# Fitting an antibody to a Pseudomonas DUF3060 domain

A protein surface built from strands and loops can place acidic, basic and nonpolar side chains close together. A binder must cover the nonpolar groups without leaving buried polar groups unpartnered. The DUF3060 domain-containing protein from Pseudomonas poses this problem, here for an antibody Fv.

Target sequence: MHKHMVRIGLLATLNIAAAHAAEPLELDGVGISRDVPCNGHDVNITGNGNHIRLTGDCGAVSVYGSQHRVTLDSAENLGVSGIDNQVVAKGHVGGLVVDTSDNRVEATIKAATPPARVQVDGAEQVLQLKLESAVEMEINGADHQLDWSGEEPAISTSGVGHRIERRS

Starting Fv: VH: QVQLLQSGAELVRPGASVTLSCKASGYTFTKHSIHWVKQTPVRGLDWIGAFWPFNDGTASNQKVKGRAILTADKSSSTAYMELRSLTSEDSAVYYCTRKRLGRGLQVWGTGTTVTVSS VL: DVLMTQTPLSLPVSLGGQASISCRSSQSLLESDWWTNLEWYLQKPGQSPKLLIYKASNRASGVPDRFSGSGSGTDFTLKISRVETEDLGVYYCFQGDYMPYTFGGGTKLEIK

Structure prediction before any mutation:
């Protein structure tokens, strides 16, 4: 009897605070306009034509769909996938992935543990980046336009028609 | 050049349905949304709804809730609006128009006149 | 719904003169951090509407620089300097920030 009570106590401690880790915020809609504080949560935006303003510090932010207009302050990582989305990060983004086509992203890139990674795939992506830490960029596909400023990145490219320019 | 070509005029009776078409050309159909706009002399321009070809999303004005069905045939780059349970208030010119995010309704169709009369 | 109120409803002008059209929204539109989707359209007689201004102040491709848009929040203005006969028609403002999206009631520009 006494032996089993110790085992029960140990099992109880295994299931505590980590289970309260921030659940992702799910923002799904068509033409919804929302102001949402992140409070450290990951955020998943899906659907079409949504106008989302994220405030504060976000975890991983995913923008998926078409014709979303998203602004955010800061995020650990930002992903933009789909077509004709526009995303502006006003603070720092620790990593960036943009794929599919015709997305427009403005961000300041700064990783907590450099180098930050920026990956651009697909076609006709348009990026304006301020680089405030060491950054490794991988730019693949066709006809991307990338303007960058700040710390010089390590850039690898594949595909055709890219325009990669340093701005003051 | 980007064009939206709309179906011809419709003369219909009250209570019937009509389907309007909007054939897109000159761009990749899945890249941008198609919006539908109603015009009457009294009310001017009224936004009816929109269709997103990327994932078949739709939204519509509450004024036409349940009566306007927005669809598309992606293989022919053609958007459709079906209006059901027509009344004389539905007599109007209906435009389709393409929206690029942050750039407005840049390309407009030629319009389809719908006349609802007994 | 966001109500868009245009004034005046009819605007007579002399050729070469200046026109000013007001558009007021019943609630504040998205601004600064959100890219206000306030747009102006011209519909000439017998034609489809044509985009003139997007994001309150940006001219669409091919629109002459005598057209200018301004404003934020609830109050927006379209100005036309040196009015020409090709500018005649009905002007509509439009908000694309809050569904359902809405047009103003229109302003007819005509020669005195």
């Amino acid at each position: 009897m006494h032996k089993h009570m110790v085992r029960i106590g140990l099992l109880a401690t295994l299931n505590i605070a980590a289970a309260h880790a921030a659940e992702p915020l799910e923002l799904d809609g068509v033409g919804i306009s929302r102001d949402v504080p992140c409070n450290g949560h990951d955020v998943n935006i899906t659907g079409n034509g949504n106008h989302i303003r994220l405030t504060g510090d976000c975890g991983a932010v995913s923008v998926y769909g078409s014709q979303h207009r998203v602004t955010l302050d800061s995020a650990e990582n930002l992903g933009v996938s789909g077509i004709d989305n526009q995303v502006v990060a006003k603070g720092h983004v620790g990593g960036l992935v943009v794929d599919t086509s015709d997305n427009r992203v403005e961000a300041t890139i700064k990783a907590a543990t450099p180098p930050a990674r920026v990956q651009v795939d697909g076609a006709e992506q348009v990026l304006q980046l301020k680089l405030e830490s060491a950054v490794e960029m991988e730019i693949n596909g066709a006809d991307h336009q990338l303007d960058w400023s700040g710390e010089e990145p390590a850039i690898s490219t594949s595909g055709v028609g890219h325009r990669i320019e340093r701005r003051s | 050049q980007v064009q939206l070509l709309q179906s011809g005029a419709e003369l219909v009776r009250p209570g019937a349905s009509v389907t309007l078409s909007c054939k897109a050309s000159g761009y990749t159909f899945t890249k941008h949304s198609i919006h539908w706009v109603k015009q009457t002399p009294v009310r001017g321009l009224d936004w009816i709804g929109a269709f997103w070809p990327f994932n078949d999303g739709t939204a519509s004005n509450q004024k036409v809730k349940g009566r306007a069905i927005l669809t598309a045939d992606k293989s022919s780059s053609t958007a459709y609006m079906e209006l059901r349970s027509l009344t004389s208030e539905d007599s109007a010119v209906y435009y389709c128009t393409r929206k690029r995010l942050g750039r407005g309704l840049q390309v407009w169709g030629t319009g389809t006149t719908v006349t609802v009369s007994s | 719904d966001v109500l868009m109120t245009q004034t005046p409803l009819s605007l007579p002008v002399s050729l070469g003169g200046q026109a000013s059209i007001s558009c007021r929204s019943s609630q504040s539109l998205l601004e600064s951090d959100w890219w206000t989707n306030l747009e102006w359209y011209l519909q000439k007689p017998g034609q489809s509407p044509k985009l003139l201004i997007y994001k309150a102040s940006n001219r669409a491709s091919g629109v002459p620089d005598r057209f200018s848009g301004s404003g934020s929040g609830t109050d927006f203005t379209l100005k036309i300097s040196r009015v020409e006969t090709e500018d005649l028609g009905v002007y509509y403002c439009f908000q694309g920030d809050y569904m359902p999206y809405t047009f103003g009631g229109g302003t007819k520009l005509e020669i005195k």

All structures and outcomes here come from computation, not measurement. Heavy- and light-chain residues carry the prefixes H: and L:, while target residues have none. Numbering is sequential along each chain rather than following an antibody scheme. Each variant is built on the baseline, the best design so far.

## H: T to I at position 30; L: W to P at position 35

H:T30, in CDR-H1, grazes I83. L:W35, in CDR-L1, lies against R69, Q86 and V88, and its backbone hydrogen-bonds to R69. After these substitutions, predicted affinity is higher, and the variant becomes the baseline.

H:I30 makes a nonpolar contact with I83. L:P35 keeps only the backbone bond, and L:D33 reaches T71, while hydrogen bonds to D84 and S33 disappear. Better packing or a stiffer loop could explain the gain.

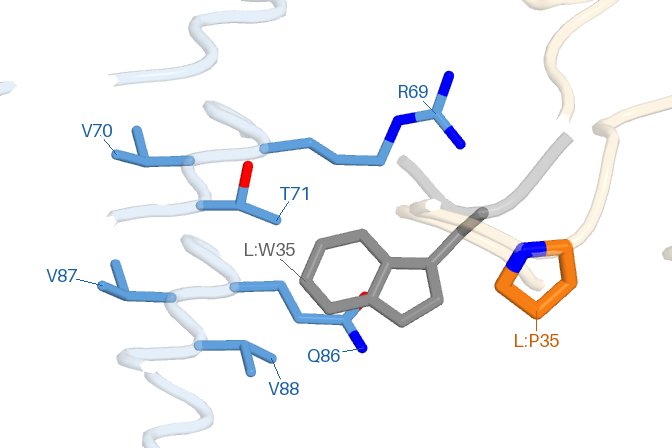
W to P at L:35 near R69, Q86 and V88, with the old side chain gray, the new one orange and target residues blue. Throughout, dashed lines are the polar contacts of just the one model drawn; some don't hold up in repeat predictions, and the text doesn't count them.

## H: F to I at position 54; L: L to S at position 30

H:F54, in CDR-H2, covers Y64, G65, G82 and I83, while L:L30 rests on H51. For this binder, the pair is predicted to hinder binding severely and is discarded.

H:I54 retains only I83, and L:S30 has no stable contact. Glycines expose flat backbone, which a ring probably covers better than a branched chain, though either loss could be responsible.

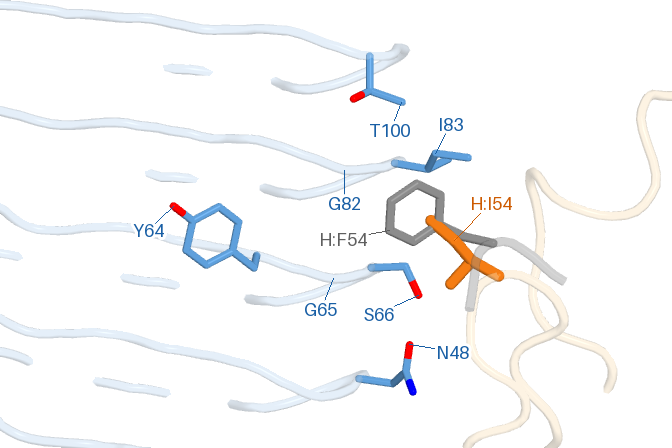
F to I at H:54 near Y64, G65, G82 and I83.

## H: R to G at position 100

H:R100, in CDR-H3, sits near the similarly charged R104. The variant is predicted to associate less readily than the baseline, so arginine stays.

H:G100 makes no lasting contact. Removing a repulsion should help, so the contacts leave this result unexplained; glycine may loosen the loop.

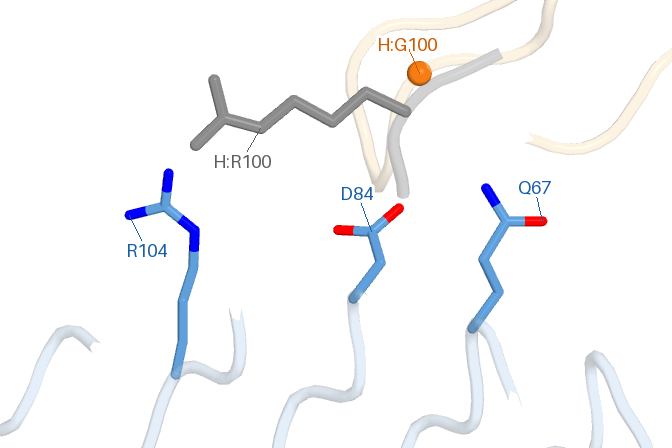
R to G at H:100 near Q67, D84 and R104.

## L: P to L at position 35

L:P35 hydrogen-bonds to R69 through its backbone. Owing to this substitution, the modelled complex weakens greatly, and proline is retained.

Leucine keeps that bond and L:N37 adds another to R69, but L:D33 leaves T71. Proline's value probably lies in shaping CDR-L1.

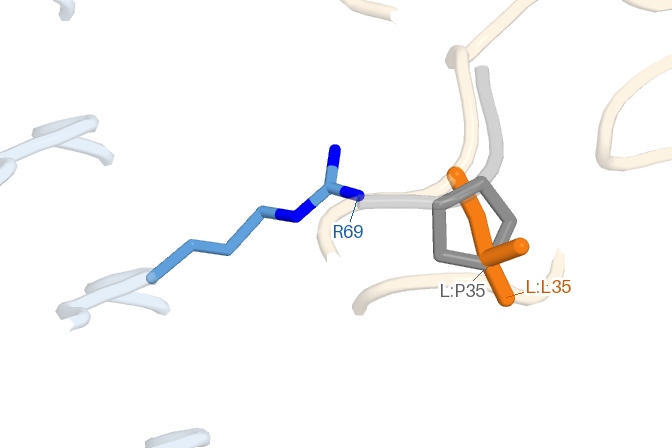
P to L at L:35 beside R69.

## H: I to R at position 30; L: L to F at position 30, D to N at 33, D to E at 97

H:I30 contacts I83 and L:L30 contacts H51. L:D33 forms salt bridges with R53 and K90, as L:D97 in CDR-L3 does with R69. After these substitutions, computed affinity is much lower, and the baseline stands.

H:R30 still meets I83, but L:F30 loses H51. L:N33 keeps only its T71 contact, and L:E97 trades R69 for a hydrogen bond to H51. Lost charge pairing is plausible, but no single cause is isolated.

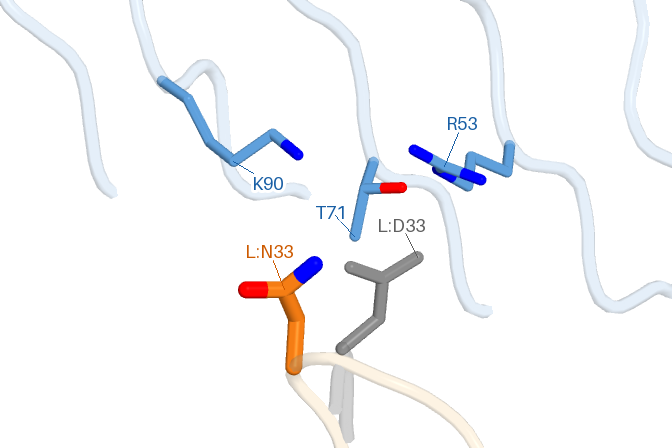
D to N at L:33 near R53, T71 and K90.

## L: W to F at position 34

L:W34 hydrogen-bonds to H51 and lies across H51, R69, V70, T71, Q86 and V88. For this binder, phenylalanine is predicted to help binding and is carried forward.

L:F34 gives up the H51 interactions but keeps the rest. The smaller ring presumably fits this strand surface well enough to outweigh a hydrogen bond.

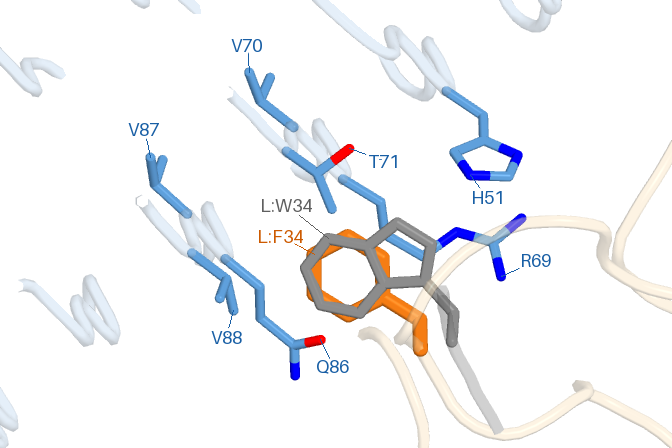
W to F at L:34 near H51, R69, V70, T71, Q86 and V88.

## H: K to G at position 99, G to E at 102; L: E to D at position 31, N to P at 37

The H:K99 backbone bonds to Q67, and H:G102 has no regular partner. L:E31 and L:N37 brush R53 and R69, respectively. This variant is predicted to associate more readily and replaces the baseline.

H:G99 preserves the backbone bond, H:E102 hydrogen-bonds to Q86, and L:D31 to H51. L:P37 stays peripheral, and L:L30 leaves H51. H:R100 now packs against D84 and D102, forming a salt bridge with the former. The added polar pairing may explain the gain, which belongs to the whole set.

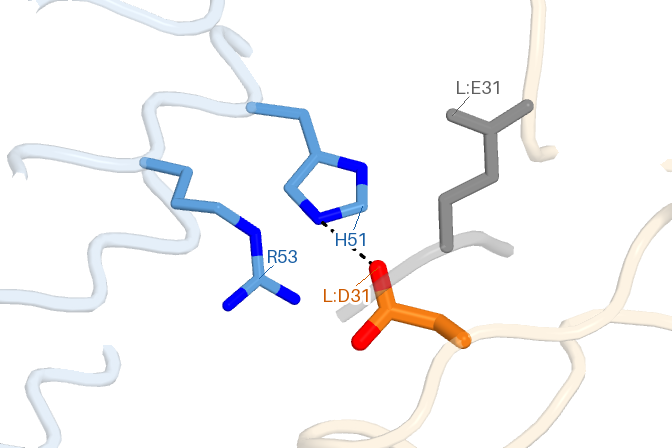
E to D at L:31 near H51 and R53.

## H: D to G at position 56; L: D to Y at position 33

H:D56 makes no persistent contact, while L:D33 pairs with R53 and K90 and touches T71. With these substitutions, the modelled complex stays about as stable as before, so the baseline is kept.

H:G56 remains uninvolved. L:Y33 packs against T71 and K90, perhaps compensating for the lost salt bridges.

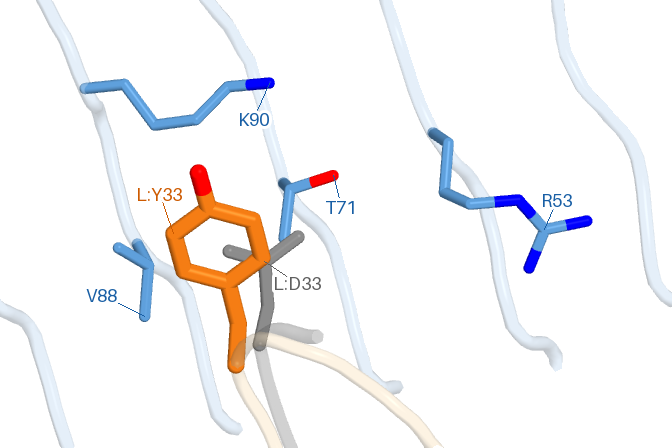
D to Y at L:33 near R53, T71 and K90.

## H: I to T at position 30, R to T at 100; L: F to W at position 34, P to S at 37

H:I30 contacts I83, and H:R100 pairs with D84 and D102. L:F34 covers its strand patch, here including H51, and L:P37 skims R69. After these substitutions, predicted affinity is lower, and none is kept.

Both threonines make only glancing contacts. L:W34 covers the same residues as phenylalanine, and L:S37 hydrogen-bonds to R69. Restoring tryptophan may contribute, given the earlier comparison at L:34.

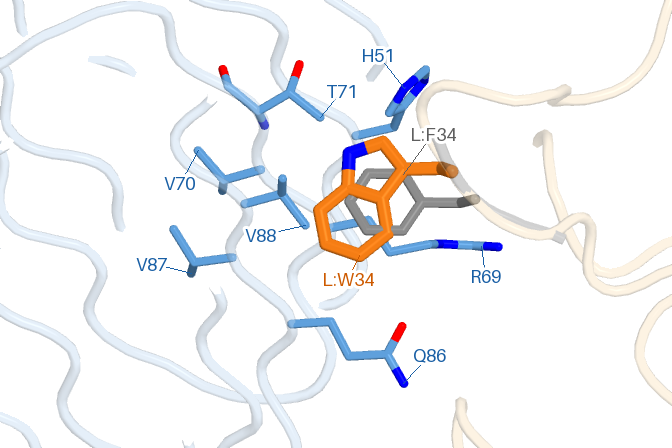
F to W at L:34 near R69, V70, T71, Q86 and V88.

## H: N to T at position 55, L to Y at 101; L: F to Q at position 34, M to L at 99

H:N55 hydrogen-bonds to G47 and N48, and H:L101 nestles against Q67, R69, D84 and Q86. L:F34 covers the strands, and L:M99 meets V30 and G31. For this binder, the combination is expected to hinder binding greatly and is dropped.

H:T55 loses the G47 bond, H:Y101 packs only against R69, and L:L99 preserves its contacts. L:Q34 hydrogen-bonds to V70, T71 and Q86 but covers far less. The new bonds apparently cannot repay the combined losses.

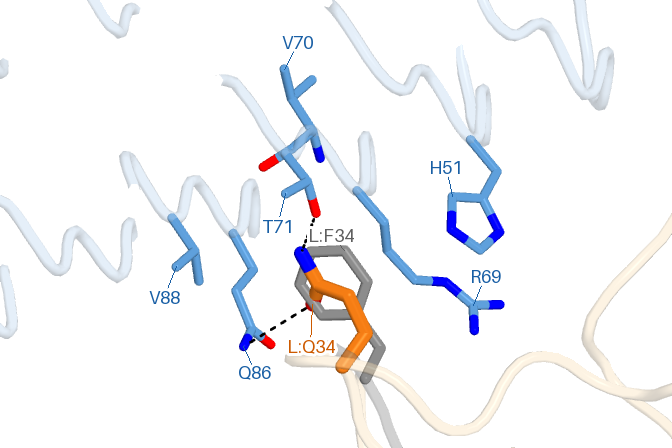
F to Q at L:34 near V70, T71 and Q86.

## H: R to S at position 100

H:R100 forms salt bridges with D84 and D102. The serine variant is predicted to associate about as readily as the baseline, which remains in place.

H:S100 only grazes Q67 and D84, while H:E102 exchanges its Q86 hydrogen bond for a salt bridge with R104. That new pair may offset the loss.

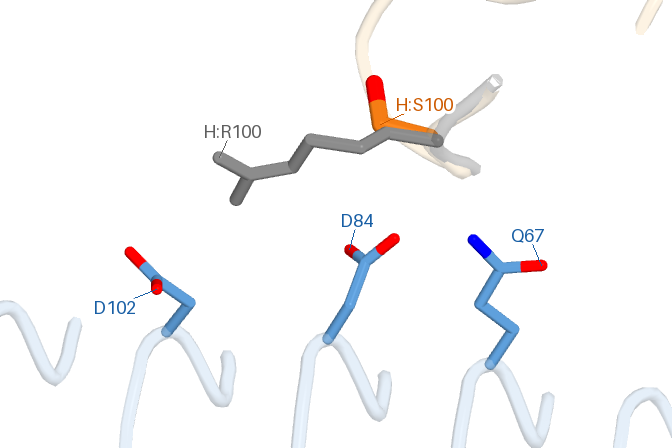
R to S at H:100 near Q67, D84 and D102.

## H: K to F at position 31, L to I at 101

H:K31 pairs with D102 and E124 and hydrogen-bonds to S101. H:L101 contacts Q67, R69, D84 and Q86. Owing to these substitutions, the modelled complex weakens, and both are set aside.

H:F31 rests on I83 and S101 but cannot pair with acids. H:I101 loses Q67 and Q86, and the H:R100 bridge to D84 breaks. Both charge and shape may contribute.

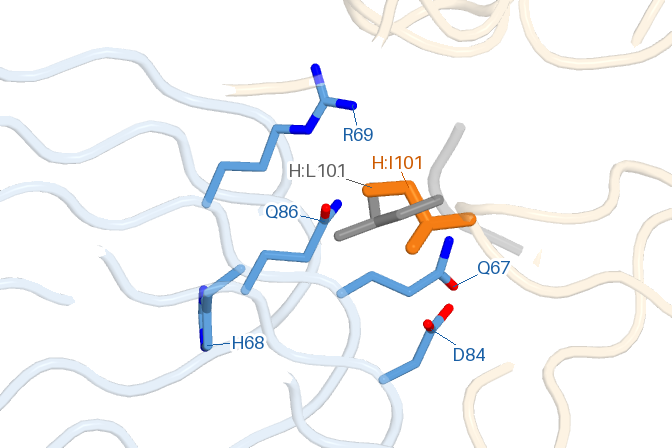
L to I at H:101 near Q67, R69, D84 and Q86.

## H: F to Y at position 54; L: F to D at position 34

H:F54 covers Y64, G65, G82 and I83, while L:F34 spans the patch around V70 and V88. After these substitutions, computed affinity is far lower, leaving the baseline unchanged.

H:Y54 exchanges Y64 for S66. L:D34 forms a salt bridge with R69 but gives up all the ring's packing, probably the larger cost.

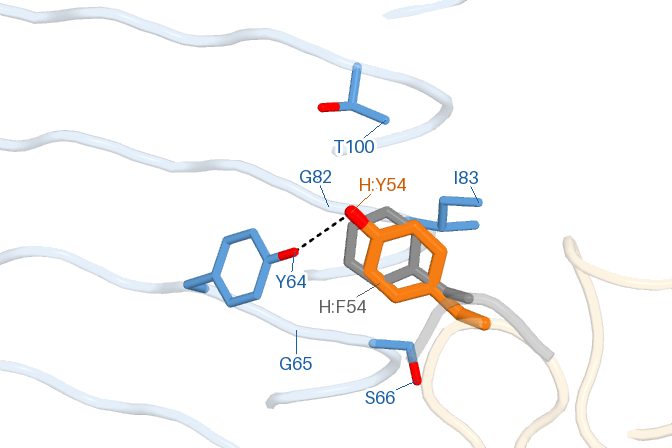
F to Y at H:54 near Y64, G65, S66, G82 and I83.

## H: N to Y at position 55, G to S at 57; L: D to S at position 31, S to N at 32

H:N55 bonds to the G47 backbone and N48, and L:D31 to H51. H:G57 and L:S32 lightly touch N48 and R53, respectively. For this binder, the set is predicted to hinder binding sharply and is not adopted.

H:Y55 lies against G47, N48 and Y64, and both it and H:S57 hydrogen-bond to N48. However, L:S31 and L:N32 lack stable contacts, and H:A59 and L:M99 leave V30. Tyrosine's bulk may displace its neighbours.

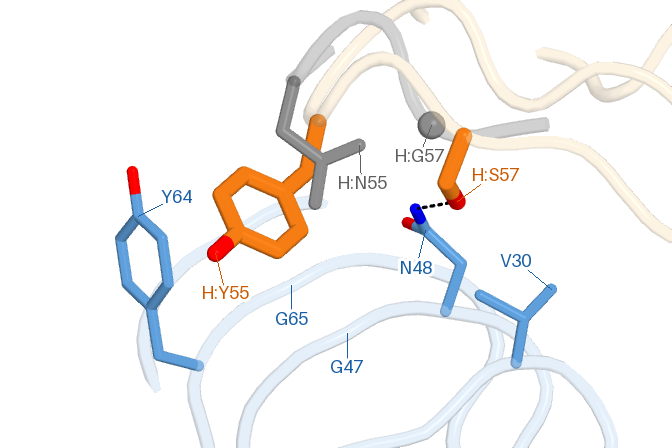
N to Y at H:55 and G to S at H:57 near V30, G47, N48 and Y64.

## What this target wants from a binder

The best design carries H:I30, H:G99, H:E102, L:D31, L:F34, L:P35 and L:P37. Its interface is modelled with confidence, and its predicted binding far exceeds that of the starting Fv.

Final Fv: VH: QVQLLQSGAELVRPGASVTLSCKASGYTFIKHSIHWVKQTPVRGLDWIGAFWPFNDGTASNQKVKGRAILTADKSSSTAYMELRSLTSEDSAVYYCTRGRLERGLQVWGTGTTVTVSS VL: DVLMTQTPLSLPVSLGGQASISCRSSQSLLDSDFPTPLEWYLQKPGQSPKLLIYKASNRASGVPDRFSGSGSGTDFTLKISRVETEDLGVYYCFQGDYMPYTFGGGTKLEIK

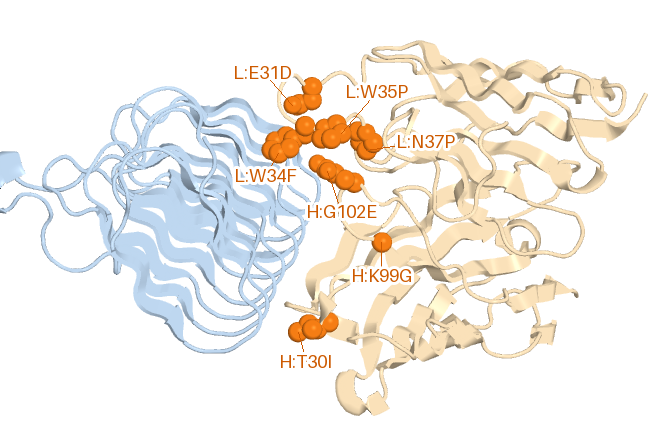
The final complex, with the target pale blue, the binder pale orange and side chains that differ from the start as orange spheres.

The predictions favor close packing bordered by polar contacts. The clearest preferences, each tested alone, are phenylalanine over tryptophan at L:34, on the strands around V70 and V88, and proline over leucine at L:35.

Evidence from combined substitutions also favors phenylalanine at H:54 over the glycine-rich patch, isoleucine at H:30 against I83, and leucine at H:101 between Q67 and Q86. Around these sit lysine at H:31 facing D102 and E124, aspartate at L:97 facing R69, and hydrogen-bonding side chains at H:55, H:102 and L:31. H:W52, never varied, contacts V30, N48, S66 and Q67.

Some salt bridges appear replaceable, since variants with serine at H:100 or tyrosine at L:33 hold their predicted binding. The models argue against glycine at H:100, at least in the loop where it is tested, and against trading the ring at L:34 for a polar side chain, even one that gains hydrogen bonds or a salt bridge.